# Substitutions in a minibinder against an FMN reductase

The starting design was an 83-residue, largely helical minibinder with no well-defined position on its target, an FMN reductase from Hyphomicrobiales. All structures and binding effects here were computed, not measured in a laboratory.

Target sequence: MTDRPKLGVIVSSAREGRFADRVLAWTLKGLAADGRFDPEIIDPREYRVTLWHGDMQADDMSRLKATLDACAAFIVIAAEYNHSYPAAVKSLIDAGKTEWEAKPVAFVSYGGVSGGLRSVEALRLVFAELHAVTLRDTVSMAMPFQRMNENGELADGEMADRALALVLNRLEWWTSALSAARAATPYSLSAGGRSARG

Starting binder: GIVDEFVQRLEDAGVDLSESVIEKLQEVESLLSAEDLDIIASMMSDGPQPPISDFEKAMDNVKKALEESGLDYEEFRKELFGQ

Predicted starting complex, target first:
């Protein structure tokens, strides 16, 4: 009970006035009610993520990488911009390298008619390159803008609640399996790396 | 008019509005602004969403226009977003 796995909750949008803050509030309430994970908000605004990582403050980059590394799993709150994901989340993801390896990633997406699903599909390719495992089950919210208030309360949200419950059940399974695998054998050694003898 | 442009923009984005929604907007067209309709269309499209406060203000202006004409805003809102 006291050693809940750390779950990085990544916000994909960085713009002022973003709807993502309401989806984040909804997600955090669901995580708190579920109780199996220790959430950590990973917000590109908090780390002042820039297009050029060399322009980032050194301590912001160090804190971001350390936070990513400490997480056993992730949920990406995925907005859809122009059939894909916002630029801010790509820059955030690109700041990590090995911090993603052998970890599960789930999605809570939103958008207009698409519900953010095209953003999710584009992100699966990104995480596959980084050796993460994306979950099949997702939460997807089409047109949530008049149904979700600033406190993250979603009107007629029973289906979204059930989708999150399924996602969290599957995320726990993957988190447990992959954490055990990484503890038994570091992922870097799974490719048959050079012997410790040298 | 501005309502026709709003409807066309949403159709181009894959959003089909009900005839009831279109008729209500047409009835109050003289009370609406193109800017508010553009904000609403941008929010409903799959591009970068405008700030939520801008959207809420635009919807409040539409609400006022509908209510000044005796039309039911809640029915309109449900139909607008329930497709």
């Amino acid at each position: 009970m006291t050693d809940r796995p750390k779950l990085g909750v990544i916000v994909s949008s960085a713009r002022e006035g973003r709807f993502a803050d309401r989806v984040l509030a909804w997600t955090l309430k669901g995580l708190a009610a579920d109780g199996r994970f220790d959430p950590e908000i990973i917000d590109p605004r908090e780390y002042r993520v820039t297009l050029w990582h060399g322009d980032m403050q050194a301590d912001d980059m160090s804190r971001l990488k350390a936070t990513l590394d400490a997480c056993a799993a992730f949920i990406v709150i995925a907005a859809e911009y122009n059939h894909s994901y916002p630029a801010a989340v790509k820059s955030l993801i690109d700041a990590g390298k090995t911090e993603w390896e052998a970890k599960p990633v789930a999605f809570v997406s939103y958008g207009g008619v698409s519900g953010g699903l095209r953003s999710v599909e584009a992100l699966r390719l990104v995480f596959a390159e980084l050796h993460a495992v994306t979950l099949r089950d997702t939460v997807s919210m089409a047109m949530p803008f008049q149904r979700m208030n600033e406190n993250g309360e979603l009107a007629d949200g029973e289906m979204a609640d059930r989708a999150l419950a399924l996602v969290l059940n599957r995320l726990e399974w993957w988190t447990s399996a992959l954490s055990a695998a990484r503890a038994a054998t570091p992922y870097s050694l799974s490719a048959g790396g050079r012997s410790a003898r040298g | 008019g501005i309502v026709d442009e709003f409807v066309q923009r949403l159709e181009d984005a894959g959003v089909d509005l009900s005839e009831s929604v279109i008729e209500k907007l047409q009835e109050v067209e003289s009370l609406l602004s193109a800017e508010d309709l553009d904000i609403i269309a941008s929010m409903m499209s799959d591009g970068p969403q405008p700030p939520i406060s801008d959207f809420e203000k635009a919807m409040d202006n539409v609400k006022k226009a509908l209510e000044e004409s005796g039309l039911d805003y809640e029915e309109f809102r449900k139909e607008l977003f329930g497709q």

Each step was compared with the reference, meaning the best design up to that point.

## The binder's later helices and central loop

The first step changed binder phenylalanine 81 to tyrosine, in the fifth helix, where no contacts could yet be assigned. With this substitution, the models suggested, the binder might well bind less avidly. Its placement stayed uncertain, leaving no structural explanation.

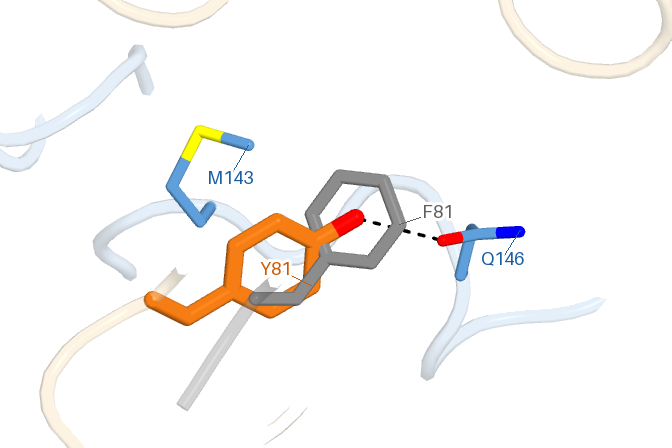
Phenylalanine 81 to tyrosine near target Met143 and Gln146, with the old side chain gray, the new one orange and target residues blue. Throughout, dashed lines are the polar contacts of just the one model drawn; the text follows the consensus of the predictions, so the two can differ.

Next came phenylalanine 55 to valine, in the fourth helix, likewise without known partners. The variant looked like a worse binder than the reference in the prediction. Again there was no reliable pose to interpret.

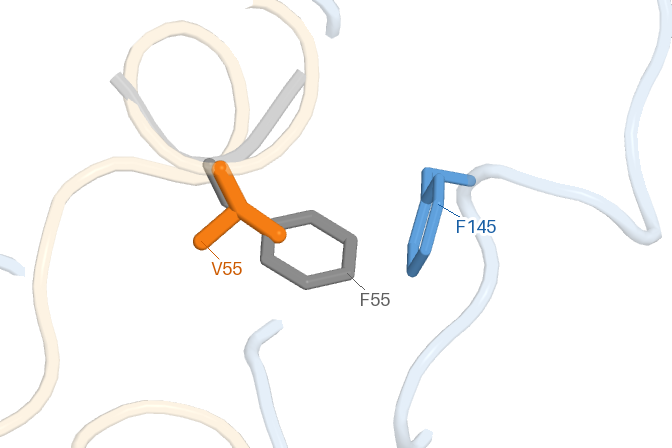
Phenylalanine 55 to valine near target Phe145, with the old binder laid onto the new pose.

Proline 50 to tyrosine altered the loop between the third and fourth helices, whose contacts were also undefined. It left the predicted hold tighter and became the reference. The binder now had a definite pose, although Tyr50 only grazed target Arg15. Removing proline's backbone constraint may have mattered more than adding the ring.

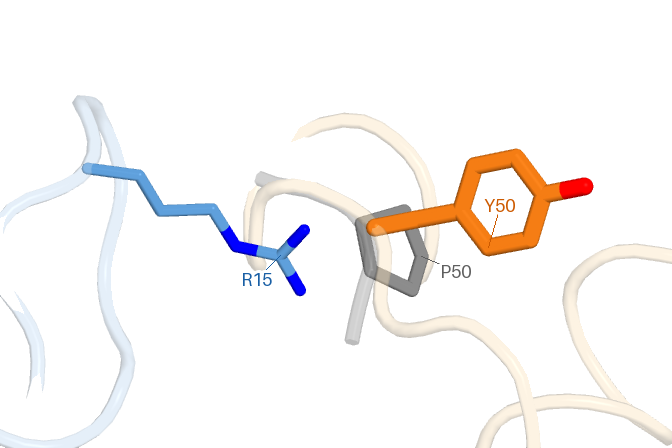
Proline 50 to tyrosine beside target Arg15.

## Around target Arg118 and Phe145

One step paired aspartate 46 to leucine with arginine 77 to glutamate. Binder Arg77, in the fifth helix, only brushed target Gln146. Asp46, in the central loop, was far more involved. It formed a salt bridge with target Arg118 and hydrogen bonds to the backbone of Gly112, Val113 and Ser114 and to the Ser114 side chain. Its own backbone bonded to Asn82, and it lay against the like-charged Glu80.

For binding, the pair was predicted to be detrimental, and the pose became uncertain. Leucine cannot replace a carboxylate's polar interactions, a plausible cause, though the charge reversal at 77 could have contributed.

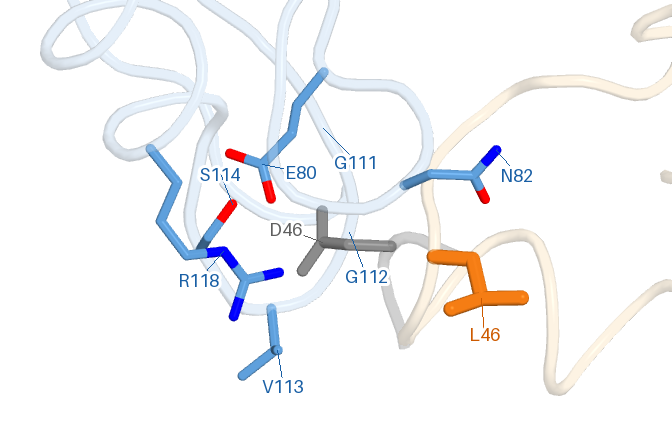
Aspartate 46 to leucine among target Glu80, Asn82, Gly111 to Ser114 and Arg118.

Phenylalanine 55 to valine was then tried on the Tyr50 reference, where the ring rested against target Phe145 and Gln146. With valine, the binder was expected to bind less avidly. It lost its defined placement, perhaps because the short side chain could not replace that aromatic packing.

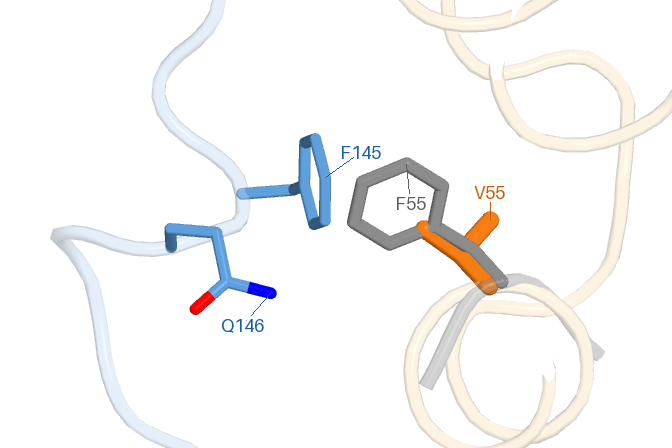
Phenylalanine 55 to valine beside target Phe145 and Gln146.

Aspartate 46 to glycine came together with phenylalanine 55 to methionine, altering both the polar network around target Arg118 and the contact with Phe145. The modelled variant looked like a worse binder than the reference. No dependable pose emerged. Losing either the carboxylate or the ring could have been responsible.

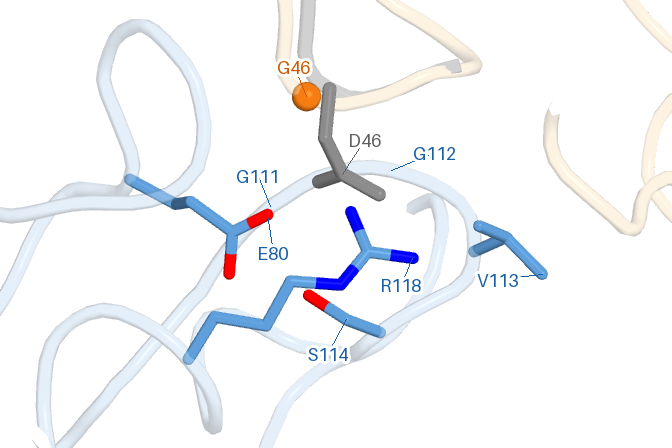
Aspartate 46 to glycine among target Glu80, Gly111 to Ser114 and Arg118.

## Along target Arg15 and Tyr81

Methionine 43 to tyrosine was combined with proline 48 to valine. Binder Met43, in the third helix, lay against target Phe145, while Pro48 in the loop just reached Asn82. The pair left the computed hold tighter, and both were kept.

Tyr43 maintained the Phe145 contact, and Val48 settled against target Tyr81. Binder Pro51 also gained packing against Arg15, while Ile52 lost it with Phe145. Aromatic pairing or a better-seated loop could explain the gain, but neither substitution was tested alone.

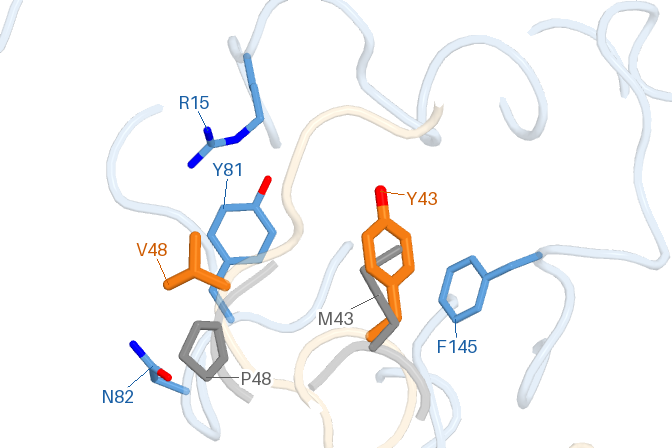
Methionine 43 to tyrosine and proline 48 to valine, with target Arg15, Tyr81, Asn82 and Phe145.

Glutamine 49 to glutamate changed a loop residue that packed against target Tyr81 and Phe145 and bonded to Arg15 through its backbone. For binding, this was predicted to be beneficial, and it joined the reference.

Glu49 kept the Arg15 and Tyr81 contacts and added hydrogen bonds to target Tyr110 and the backbone of Phe19. Its packing with Phe145 disappeared, as did that of binder Pro51 with Arg15. A carboxylate is a strong hydrogen-bond acceptor, which probably suited a site offering a backbone amide and a hydroxyl.

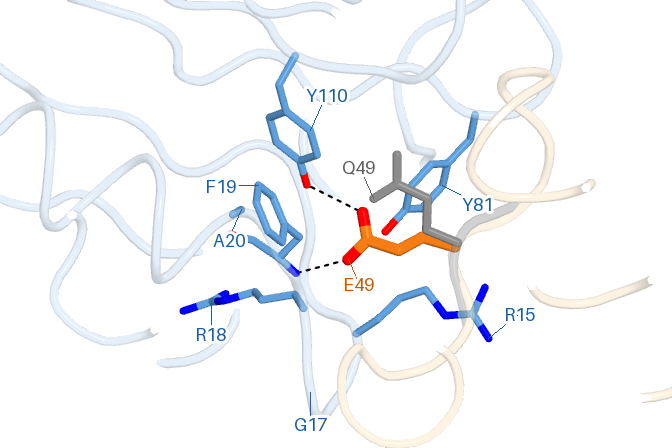
Glutamine 49 to glutamate among target Arg15, Gly17 to Ala20, Tyr81 and Tyr110.

## Near target Val113 and Asn82

Alanine 13 to isoleucine enlarged a first-helix residue that made only glancing contact with target Val113. With this substitution, the binder might well bind less avidly, according to the prediction. Ile13 made no closer contact, and binder Val15 lost its packing against target Met143. The added bulk may have displaced that neighbor.

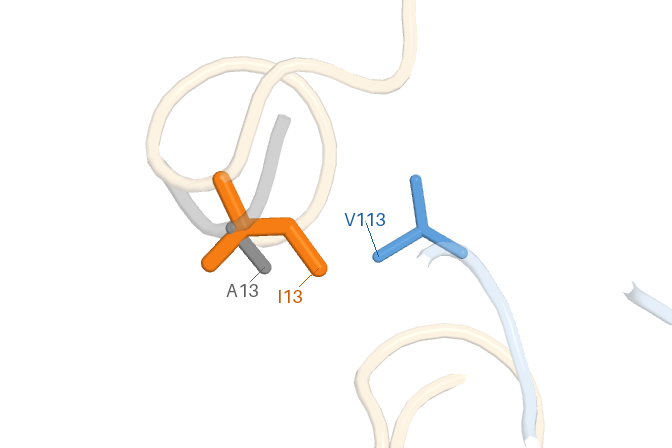
Alanine 13 to isoleucine beside target Val113.

Aspartate 46 to glutamate lengthened the side chain that engaged target Arg118 and the Gly112 to Ser114 loop. The variant looked like a far worse binder than the reference in the models. It had no trustworthy pose despite keeping the charge. Together with the leucine and glycine variants, this suggested that the site needed a carboxylate at exactly aspartate's reach.

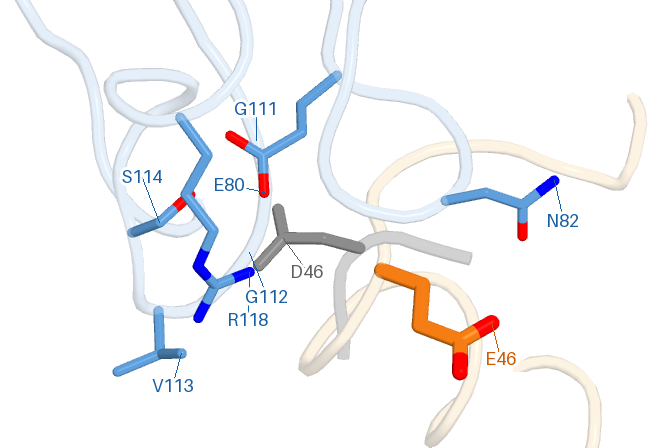
Aspartate 46 to glutamate among target Glu80, Asn82, Gly111 to Ser114 and Arg118.

Glycine 47 to lysine changed the adjacent loop residue, which skimmed target Glu80, Tyr81 and Asn82. It left the predicted hold tighter and was carried forward. Lys47 made the same faint contacts, so these did not explain the gain. A less flexible loop or longer-range attraction to Glu80 was possible, but no salt bridge appeared.

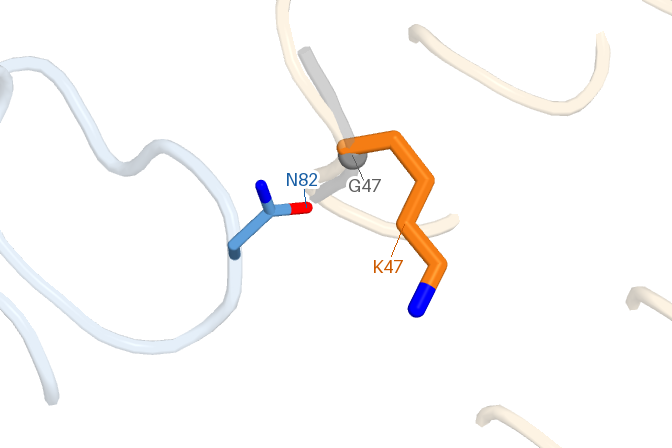
Glycine 47 to lysine beside target Asn82.

## The surface around target Phe19 and Arg15

Isoleucine 52 to tyrosine altered a fourth-helix residue that lay against target Phe19 and shared a backbone hydrogen bond with Gly17. For binding, it was computed to be detrimental. Tyr52 kept both contacts, reached Arg22 and Phe145, and bonded to the Gln146 backbone. However, binder Val48 lost the packing it had by then against Arg15. The larger ring may have won its contacts by unseating the loop.

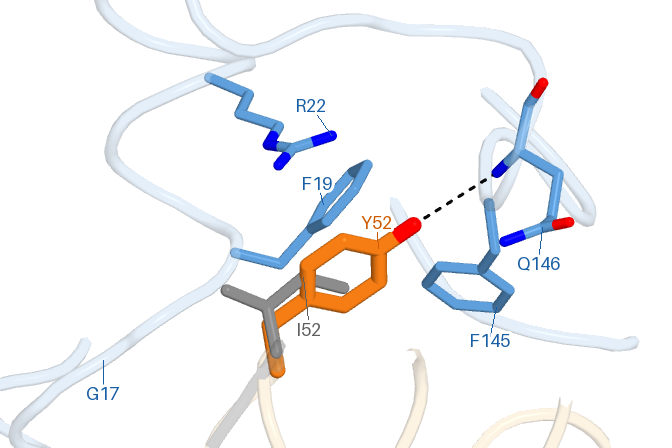
Isoleucine 52 to tyrosine among target Gly17, Phe19, Arg22, Phe145 and Gln146.

Isoleucine 52 to tyrosine was also paired with serine 42 to alanine, at a third-helix position with no persistent target contact. With both, the binder was expected to bind less avidly. Ala42 found no steady partner, and Tyr52 repeated its gains along with the loss at Val48, pointing to the tyrosine as the likely cause.

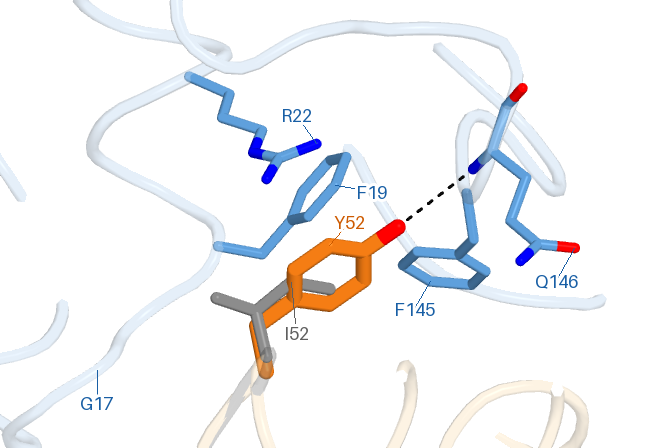
Isoleucine 52 to tyrosine in the double variant, with target Gly17, Phe19, Arg22, Phe145 and Gln146.

Valine 48 to isoleucine added one carbon to a side chain nestled against target Arg15 and Tyr81. The variant looked like a worse predicted binder than the reference. Ile48 only brushed those residues and Asn82, suggesting that even a little extra length spoiled the fit.

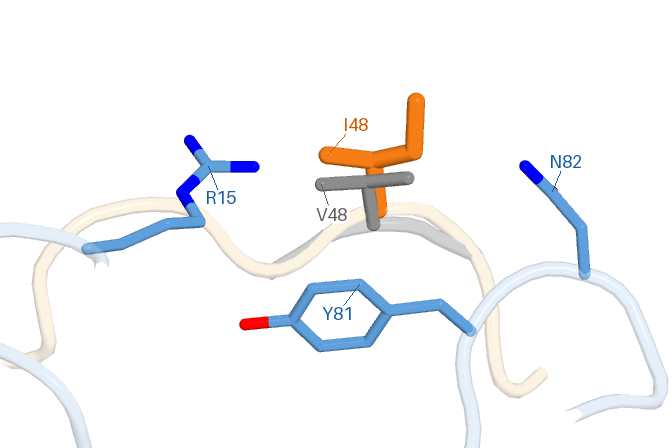
Valine 48 to isoleucine beside target Arg15, Tyr81 and Asn82.

Tyrosine 43 to phenylalanine, at the contact with target Phe145, came with valine 48 to glutamine, at the contact with Arg15 and Tyr81. The pair left the modelled hold looser. Phe43 still met Phe145 and binder Ile52 gained packing against Arg22, but Gln48 made only light contact with Tyr81. As with isoleucine, poorer packing at 48 was a likely factor, though the missing hydroxyl at 43 could also have mattered.

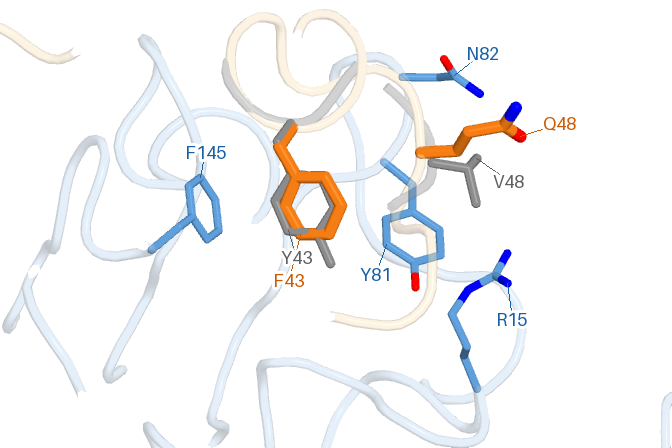
Tyrosine 43 to phenylalanine and valine 48 to glutamine, with target Arg15, Tyr81, Asn82 and Phe145.

## What the target wanted

The best design carried Tyr43, Lys47, Val48, Glu49 and Tyr50. It had a confidently modelled interface and was predicted to bind far better than the start.

Final binder: GIVDEFVQRLEDAGVDLSESVIEKLQEVESLLSAEDLDIIASYMSDKVEYPISDFEKAMDNVKKALEESGLDYEEFRKELFGQ

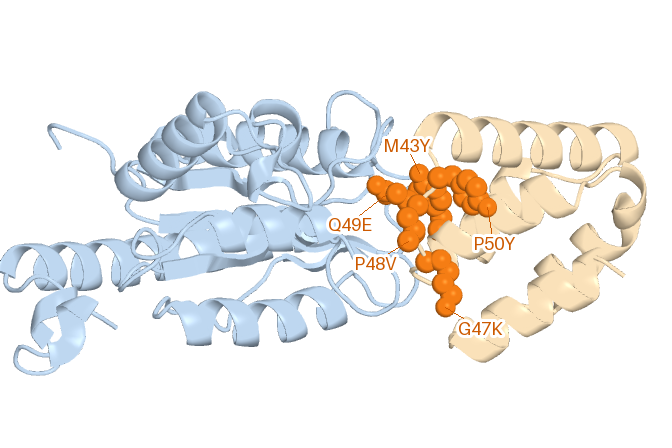
The whole final complex, with the target pale blue, the binder pale orange and side chains that differ from the start as orange spheres.

The predictions favored two precisely placed carboxylates in the binder's central loop: Asp46 facing target Arg118 and the Gly112 to Ser114 backbone, and Glu49 facing Tyr110 and the Phe19 backbone. Around them, they favored compact hydrophobic side chains, with Val48 against Arg15 and Tyr81, and Ile52 against Phe19. Target Phe145 appeared to suit the rings of binder Phe55 and Tyr43, though the latter was never tested alone. Lys47 and Tyr50 were preferred for less clear reasons.

Binder Val15, Met44 and Phe81 also covered target Met143, and Glu56 formed a salt bridge with Arg22, though of these only Phe81 was varied. The predictions argued against replacing Asp46, even with glutamate, shrinking Phe55, adding a hydroxyl to Phe81, or enlarging Ala13, Val48 or Ile52.